Engineer: How does an antibody grip a surface where acidic and basic side chains sit right beside greasy ones? That is the problem at this largely helical site on a DUF7739 domain-containing protein from Streptomyces.

The target sequence is: MGYRISHNGTESTLSYLQIEQLGVEVKRAASTFGWMTLRPLFAPSRDGYMEIDAAQAAKHGKALLKVAGKLPDGWDRIARRIGESAERAARANEPWVWS

The starting antibody Fv is: VH: EVQLVESGGGLVQPGGSLRLSCAASGFTEDYDVFHWVRQAPGKGLEWVAGINTGRGRTYYADSVKGRFTISADTSKNTAYLQMNSLRAEDTAVYYCARPTDENPFALSYWGQGTLVTVSS VL: DIQMTQSPSSLSASVGDRVTITCRASQDISYSLAWYQQKPGKAPKLLISWASSLESGVPSRFSGSGSGTDFTLTISSLQPEDFATYYCQQVYSYPRTFGQGTKVEIK

In silico complex, binder last:
Amino acid sequence: MGYRISHNGTESTLSYLQIEQLGVEVKRAASTFGWMTLRPLFAPSRDGYMEIDAAQAAKHGKALLKVAGKLPDGWDRIARRIGESAERAARANEPWVWS
Amino acid sequence: EVQLVESGGGLVQPGGSLRLSCAASGFTEDYDVFHWVRQAPGKGLEWVAGINTGRGRTYYADSVKGRFTISADTSKNTAYLQMNSLRAEDTAVYYCARPTDENPFALSYWGQGTLVTVSS
Amino acid sequence: DIQMTQSPSSLSASVGDRVTITCRASQDISYSLAWYQQKPGKAPKLLISWASSLESGVPSRFSGSGSGTDFTLTISSLQPEDFATYYCQQVYSYPRTFGQGTKVEIK
Repeated sequence: MGYRISHNGTESTLSYLQIEQLGVEVKRAASTFGWMTLRPLFAPSRDGYMEIDAAQAAKHGKALLKVAGKLPDGWDRIARRIGESAERAARANEPWVWS
Repeated sequence: EVQLVESGGGLVQPGGSLRLSCAASGFTEDYDVFHWVRQAPGKGLEWVAGINTGRGRTYYADSVKGRFTISADTSKNTAYLQMNSLRAEDTAVYYCARPTDENPFALSYWGQGTLVTVSS
Repeated sequence: DIQMTQSPSSLSASVGDRVTITCRASQDISYSLAWYQQKPGKAPKLLISWASSLESGVPSRFSGSGSGTDFTLTISSLQPEDFATYYCQQVYSYPRTFGQGTKVEIK
């Protein structure tokens, strides 16, 4: 199956395989600092729960939106959707959840 | 309801030009990616061109590169295919197609197609 | 460019038959493969994306499998409305090439 990525509810789902491949694309495209910021998102265990506070979600969201412009078509849109989700959680001052 | 409506097909002589339009309606997303896919009579599907308006990028099949130009007017939710130096092998039904925000790779929405006939 | 080769080019089958169509990519495309169904005079309809993800509203008798270079579309029990032409498409890179199609006909 995959992850549900949200703040205070379900926003989108991605398969574990889609997350794994996004991680490959992000690692290839990101700056060293960008990858350091984003790497924790791409190493979660299968079926794992991850809760990210609003301040850290803001950092992840900004890094995802920045790298999105460097990704192949399709992966850029997926990265933007995840990054925008993180930005919404940050603005709401709520936890960003991967479940 | 989401709809894609192609127009502009017709009969044209070799070496001529034609402009196709694809009007999109019912989409709530601001992600504007359009593709053109053609099908010659009795033949299979051939991907022709794509545009990603958010990134300002266009892509073409080798068979049409240099002759066809894809463009879009996001204020009208409309994509265009300018076809120049037309050849008999360009004869086909031309489909407009789009992915979704949730599935940005595969083509979830298709128009009805518009016929282009290149014949002397 | 990535070439997509479908097999067979056509087949005849009866209602209730299990039908298997294969699609081979000229290079590794991971899971970046879609399957479409097309009936005469109609636009194609997306059946499966990401090699195995069934689109909403598509009957569960349709399934997809494979990764890398070898992919399979299976119809577990063919129905009268399944007589159509089927296409695979790689969506890994541009140009987003199609296979040549497989026509499924009534035996």

Analyst: Burying a charge usually calls for a partner, while nonpolar patches need a close fit. All structures and binding effects here come from computation, not measurement. HC and LC mark the antibody's heavy and light chains, and numbering runs sequentially along each chain.

At the start, HC loops meet the target's stretch from Gly69 to Arg81. The LC touches target Leu17, Gln18, Asp73 and Trp75.

Engineer: What happens with HC Tyr31Leu in CDR-H1 and HC Glu102Trp in CDR-H3?

Analyst: The pair is predicted to bind more weakly. HC Tyr31 rests against target Arg77, a contact leucine loses. HC Glu102 touches target Arg81, while tryptophan also reaches Leu14 and Ile82 and hydrogen-bonds to Ser12. Elsewhere, HC Arg55 and Tyr59 each lose a hydrogen bond. The added surface apparently fails to compensate, though neither mutation is tested alone.

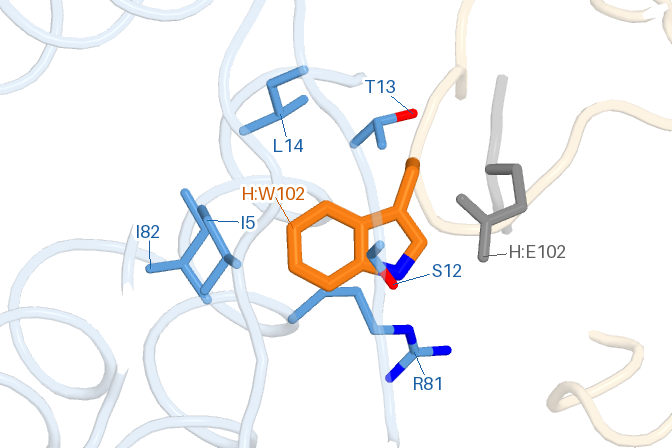
HC Glu102Trp near target Ser12, Leu14, Arg81 and Ile82, with the old side chain gray, the new one orange and target residues blue. Throughout, dashed lines are the polar contacts of just the one model drawn; the description keeps to bonds found in a majority of the models.

Engineer: And HC Glu102Ser, Pro104Met and Phe105Ser, all in CDR-H3?

Analyst: That variant is predicted to bind much more weakly, with no reliable placement on the target. Originally, HC Pro104 and Phe105 cover target Gly74, Trp75, Arg77 and Ile78. Giving up a rigid proline and an aromatic ring may undo that fit, alongside whatever HC Glu102 contributes at target Arg81.

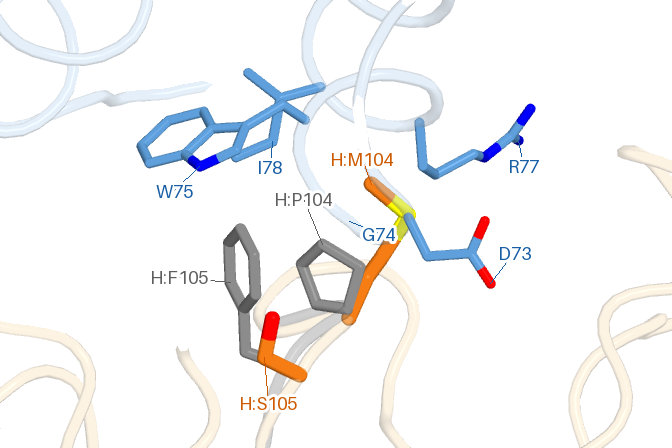
HC Pro104Met and Phe105Ser, laid onto the earlier design's pose, with target Gly74, Trp75 and Ile78.

Engineer: What about HC Tyr59Arg in CDR-H2, HC Pro104Thr and LC Tyr94Phe in CDR-L3?

Analyst: Together they are predicted to bind far more weakly, and the complex's arrangement is uncertain. Both tyrosines originally hydrogen-bond to target Asp73. Phenylalanine lacks the hydroxyl, arginine has a different shape, and threonine frees the backbone that proline constrains. Any of these could contribute.

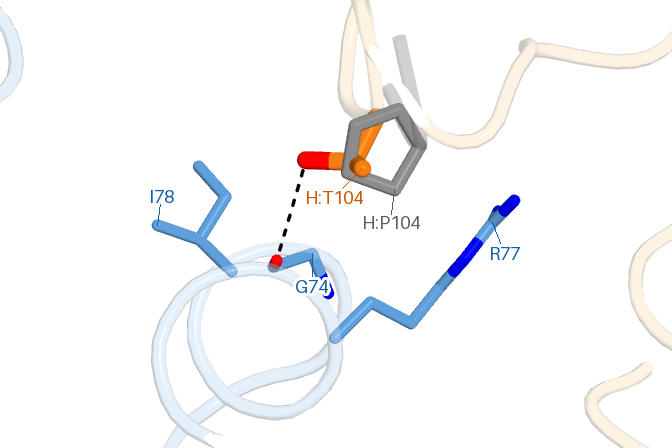
HC Pro104Thr with target Gly74, Arg77 and Ile78.

Engineer: How does HC Arg55Gly fare, in CDR-H2?

Analyst: It is predicted to bind more weakly. The arginine forms salt bridges with target Asp73 and Asp76 and hydrogen-bonds to the backbone of Gly69 and Leu71. Glycine does none of this. HC Asn52 and Arg57 pick up some of those partners, but apparently cannot replace a positive group in this position.

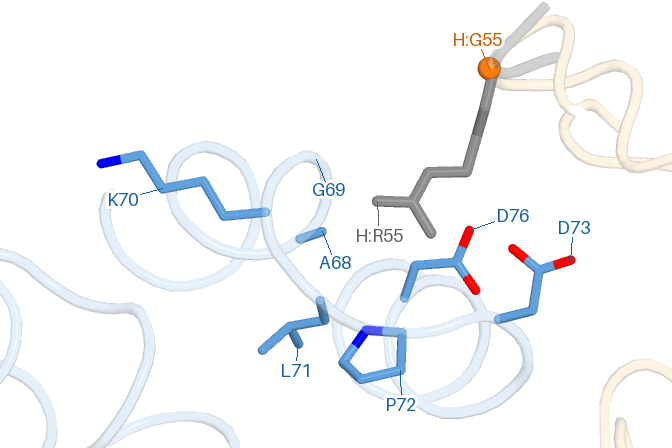
HC Arg55Gly with target Gly69, Leu71, Asp73 and Asp76.

Engineer: What does HC Ser108Thr in CDR-H3 do?

Analyst: This one is predicted to bind more tightly and becomes the best design so far. Neither residue makes lasting contact with the target. LC Trp50 gains contact with target Leu17 and Gln21, while HC Asp101 lies less snugly against Arg77. The extra methyl may adjust the loop, but that is an inference.

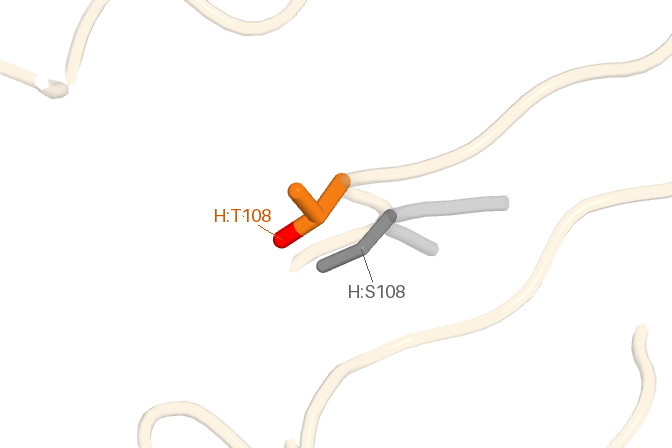
HC Ser108Thr, with no target residue close enough to draw.

Engineer: Building on that, what about HC Asp101Glu in CDR-H3 with LC Pro95Val in CDR-L3?

Analyst: The result is predicted to bind much more weakly, without a dependable binding arrangement. HC Asp101 bridges target Arg77 and Arg81, and glutamate keeps the charge but lengthens its reach. LC Pro95 stays off the target, yet may shape the loop carrying LC Tyr94. Either change could be responsible.

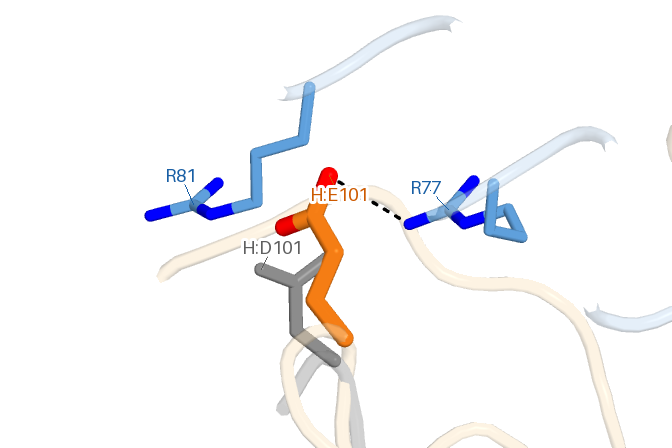
HC Asp101Glu with target Arg77 and Arg81.

Engineer: And LC Trp50Gln, in CDR-L2?

Analyst: Against the best design so far, it is predicted to bind more weakly. Tryptophan spreads across target Leu17, Gln18, Gln21 and Trp75, whereas glutamine keeps only Gln18. HC Asp101 also loses its salt bridge to target Arg81. In this setting, the smaller side chain probably leaves too much uncovered.

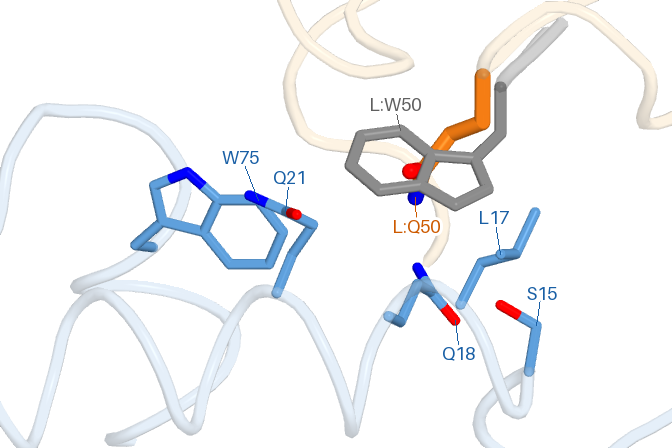
LC Trp50Gln with target Leu17, Gln18, Gln21 and Trp75.

Engineer: What comes of HC Glu29Asp and Phe34Trp in CDR-H1, plus HC Asn103Asp in CDR-H3?

Analyst: The trio is predicted to bind more tightly, and all three are carried forward. None of these positions engages the target steadily, before or after. HC Glu102 even loses a salt bridge to target Arg81, and HC Phe105 loses touch with Ile78. The contacts don't explain the gain.

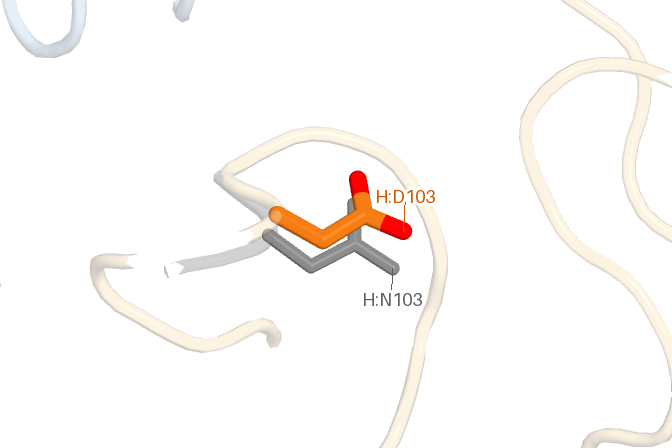
HC Asn103Asp, with no target residue near enough to show.

Engineer: What does the next round's HC Phe105Leu give?

Analyst: A design predicted to bind more weakly. Leucine still touches target Gly74 and Trp75, and LC Tyr31 even gains contacts with Glu20 and Gln21. A flat ring may fit against glycine and tryptophan better than a branched side chain does.

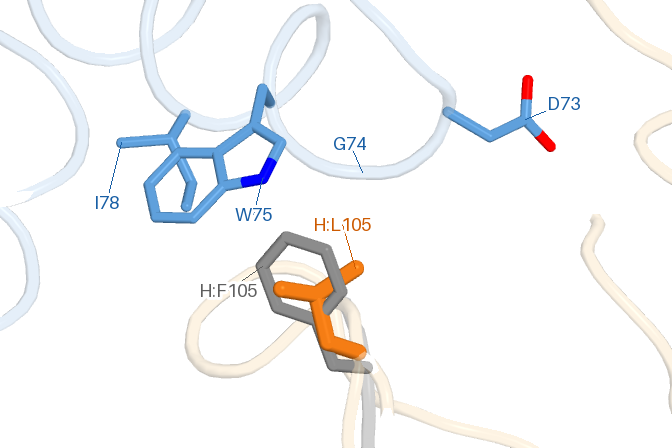
HC Phe105Leu with target Gly74, Trp75 and Ile78.

Engineer: How about HC Leu107Phe in CDR-H3, LC Tyr31Asn in CDR-L1 and LC Tyr94Pro?

Analyst: That combination is predicted to bind far more weakly. LC Tyr31 lies against target Leu17, which asparagine only grazes. Proline gives up LC Tyr94's contact with target Asp73, and HC Asn52 loses its hydrogen bond there too. HC position 107 stays off the target. Losing both rings plausibly matters, though their effects aren't separated.

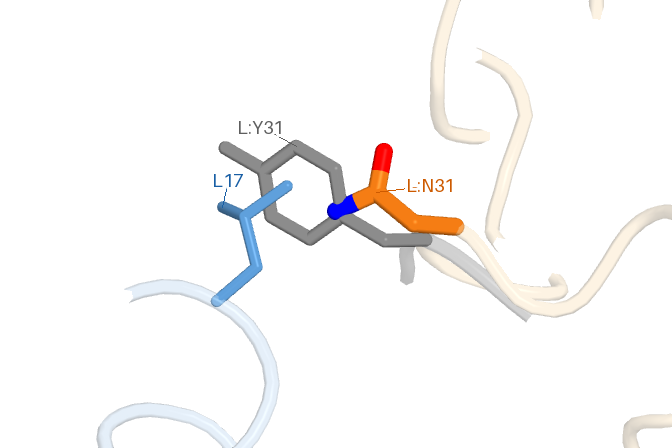
LC Tyr31Asn with target Leu17.

Engineer: What about LC Ser30Leu in CDR-L1 together with LC Trp50Gln?

Analyst: This pair is predicted to bind more tightly and becomes the best design so far. Leucine trades serine's hydrogen bond to target Gln21 for packing against it. LC Gln50 touches target Leu17 and Gln18, giving up tryptophan's contact with Trp75. LC Tyr31 gains hydrogen bonds to target Glu20 and, through backbone, Gln21.

LC Trp50Gln alone was unfavorable earlier, so its effect may depend on its neighbors. The HC has also changed since then, so leucine cannot take sole credit.

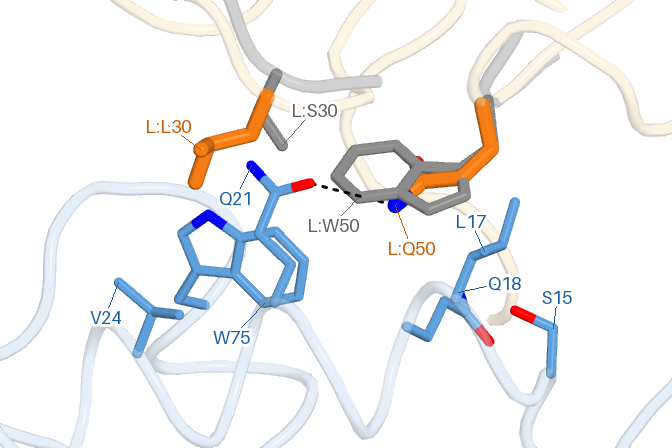
LC Trp50Gln and Ser30Leu with target Leu17, Gln18, Gln21 and Trp75.

Engineer: And LC Ile29Val, next door in CDR-L1?

Analyst: It is predicted to bind about as tightly, so isoleucine stays. Both residues only brush target Gln21, and removing a methyl group there seems to matter little.

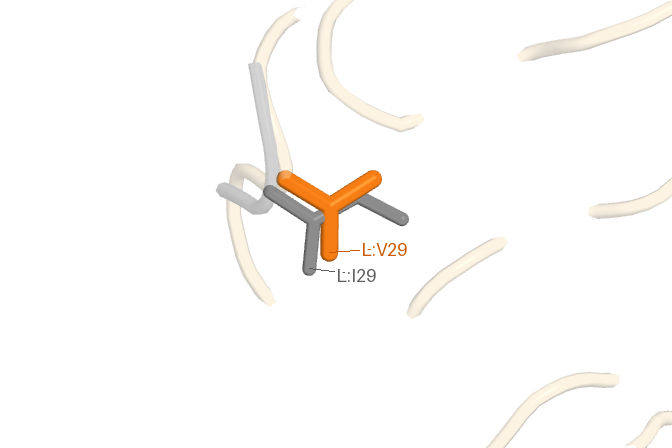
LC Ile29Val, with no target residue within drawing range.

Engineer: What follows from HC Arg55Asn and Arg57Val in CDR-H2, with LC Gln50Glu?

Analyst: That design is predicted to bind much more weakly. Both arginines lose their salt bridges to target Asp73, and HC Asn55 merely skims Asp76, without arginine's backbone hydrogen bonds. LC Glu50 keeps glutamine's contacts and adds a hydrogen bond to target Ser15, while LC Arg96 pairs with Asp73. Stripping positive charge from the acidic patch is the likeliest cost, consistent with HC Arg55Gly.

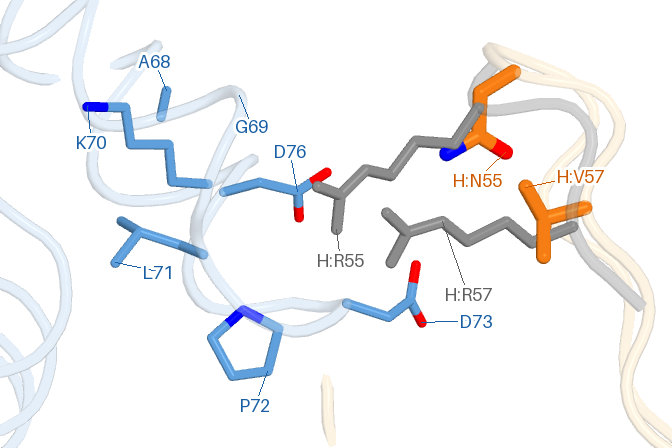
HC Arg55Asn and Arg57Val with target Gly69, Leu71, Asp73 and Asp76.

Engineer: How do HC Tyr31Asp and HC Asn52Arg, in CDR-H1 and CDR-H2, fare?

Analyst: They are predicted to bind far more weakly. HC Asn52 hydrogen-bonds to target Asp73. Arginine there makes salt bridges with Asp73 and Asp76, but also approaches the positive Arg77. HC Asp31 hardly reaches target Arg77, where tyrosine rested, and HC Asp30 loses its salt bridge to it. HC Arg55 loses its backbone hydrogen bonds and nears target Arg80. Repulsion and displaced neighbors may outweigh the new pairings.

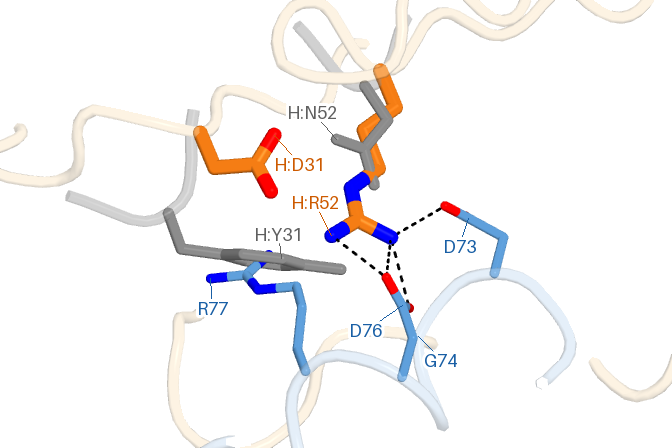
HC Asn52Arg and Tyr31Asp with target Asp73, Asp76 and Arg77.

Engineer: What about HC Pro104Ser with LC Arg96Tyr in CDR-L3?

Analyst: These are predicted to bind much more weakly. Serine keeps proline's contact with target Ile78 but loses Gly74, and HC Arg55 loses its hydrogen bond to Gly69. LC position 96 is only marginally near target Asp73 either way, though tyrosine removes a positive charge. Every proline replacement here has fared badly, but always alongside other mutations.

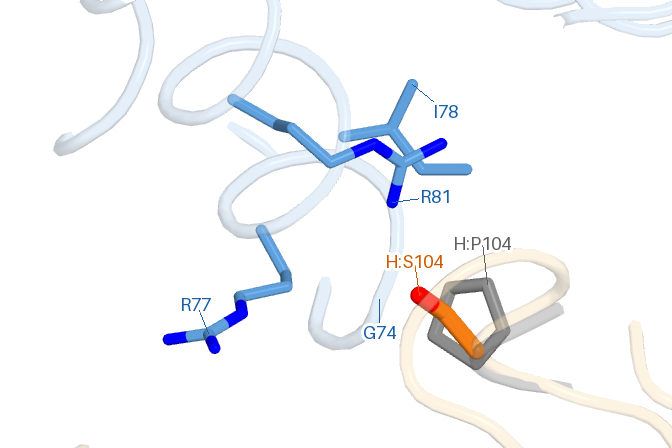
HC Pro104Ser with target Gly74, Arg77, Ile78 and Arg81.

Engineer: And HC Phe105Tyr on its own?

Analyst: It is predicted to bind far more weakly, and no trustworthy arrangement emerges. Phenylalanine lies against target Gly74 and Trp75, and tyrosine adds only a hydroxyl. That spot may lack either room or a partner for a polar group.

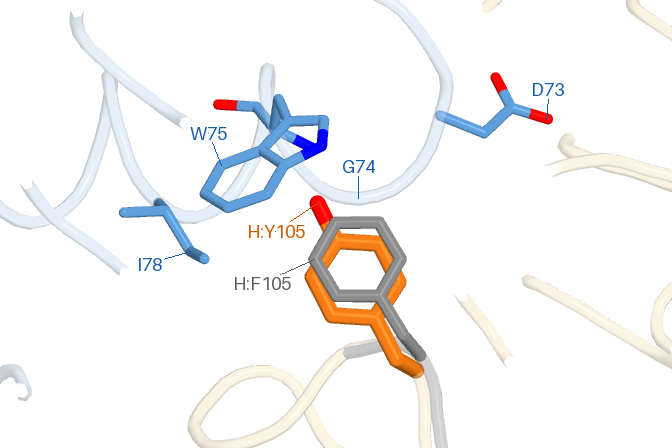
HC Phe105Tyr with target Asp73, Gly74, Trp75 and Ile78.

Engineer: What happens with HC Phe105Trp, LC Gln50Leu and LC Tyr92Trp in CDR-L3?

Analyst: The set is predicted to bind much more weakly. HC Trp105 keeps target Gly74 and Trp75, adds Ile78 and hydrogen-bonds to the backbone of Asp73. LC Leu50 touches the same residues as glutamine. LC Trp92 loses tyrosine's hydrogen bond to target Arg28 and makes only glancing contacts. That loss or the extra bulk could be responsible.

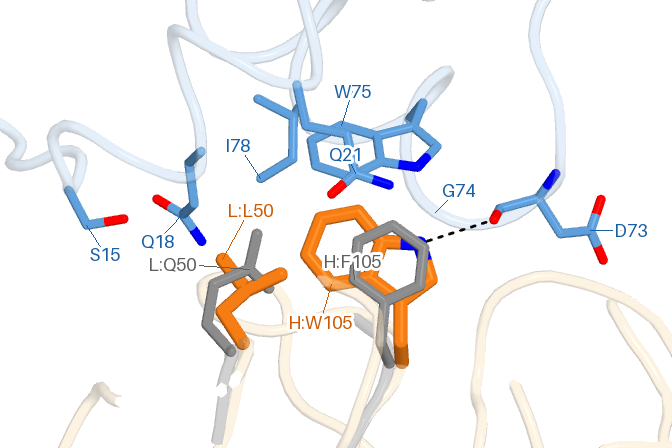
HC Phe105Trp and LC Gln50Leu with target Gln18, Gly74, Trp75 and Ile78.

Engineer: And HC Glu102Asp?

Analyst: It is predicted to bind with about the same strength, so glutamate stays. Both make a backbone hydrogen bond with target Gln18. Aspartate adds a salt bridge to Arg81, whose benefit may be offset by the cost of shedding water.

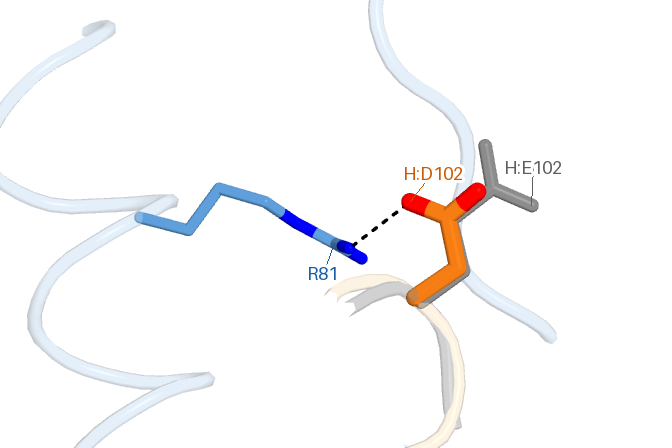
HC Glu102Asp with target Arg81.

Engineer: Which design comes out best overall?

Analyst: The one carrying HC Glu29Asp, Phe34Trp, Asn103Asp and Ser108Thr with LC Ser30Leu and Trp50Gln. It is predicted to bind far more tightly than the start, with a confidently modelled interface.

Its sequence is: VH: EVQLVESGGGLVQPGGSLRLSCAASGFTDDYDVWHWVRQAPGKGLEWVAGINTGRGRTYYADSVKGRFTISADTSKNTAYLQMNSLRAEDTAVYYCARPTDEDPFALTYWGQGTLVTVSS VL: DIQMTQSPSSLSASVGDRVTITCRASQDILYSLAWYQQKPGKAPKLLISQASSLESGVPSRFSGSGSGTDFTLTISSLQPEDFATYYCQQVYSYPRTFGQGTKVEIK

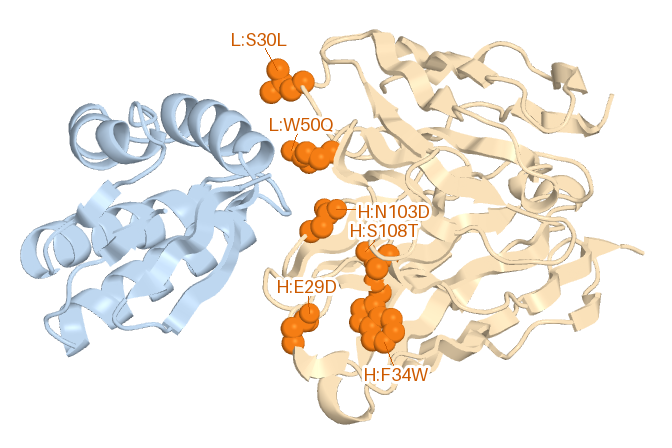
The whole final complex, with the target pale blue, the antibody pale orange and side chains that differ from the start as orange spheres.

Engineer: So what does this target want from a binder?

Analyst: The predictions favor positive charges and hydrogen-bond donors around target Asp73 and Asp76, supplied by HC Arg55, Arg57, Asn52 and Tyr59 and LC Tyr94. Target Arg77 suits the acidic HC Asp30 and Asp101 and the ring of HC Tyr31. The patch at target Gly74, Trp75 and Ile78 favors phenylalanine at HC 105, probably with proline beside it.

Along the target's helix from Leu17 to Arg28, the favored LC combines Leu30 and Gln50 with hydrogen bonds from Tyr31, Ser32 and Tyr92. Changes just outside the interface, such as HC Ser108Thr, can also help.

The predictions argue against removing HC Arg55, resizing HC Phe105 or adding a hydroxyl to it, and, less certainly, crowding positive charge beside target Arg77. Extra contacts alone do not ensure tighter predicted binding.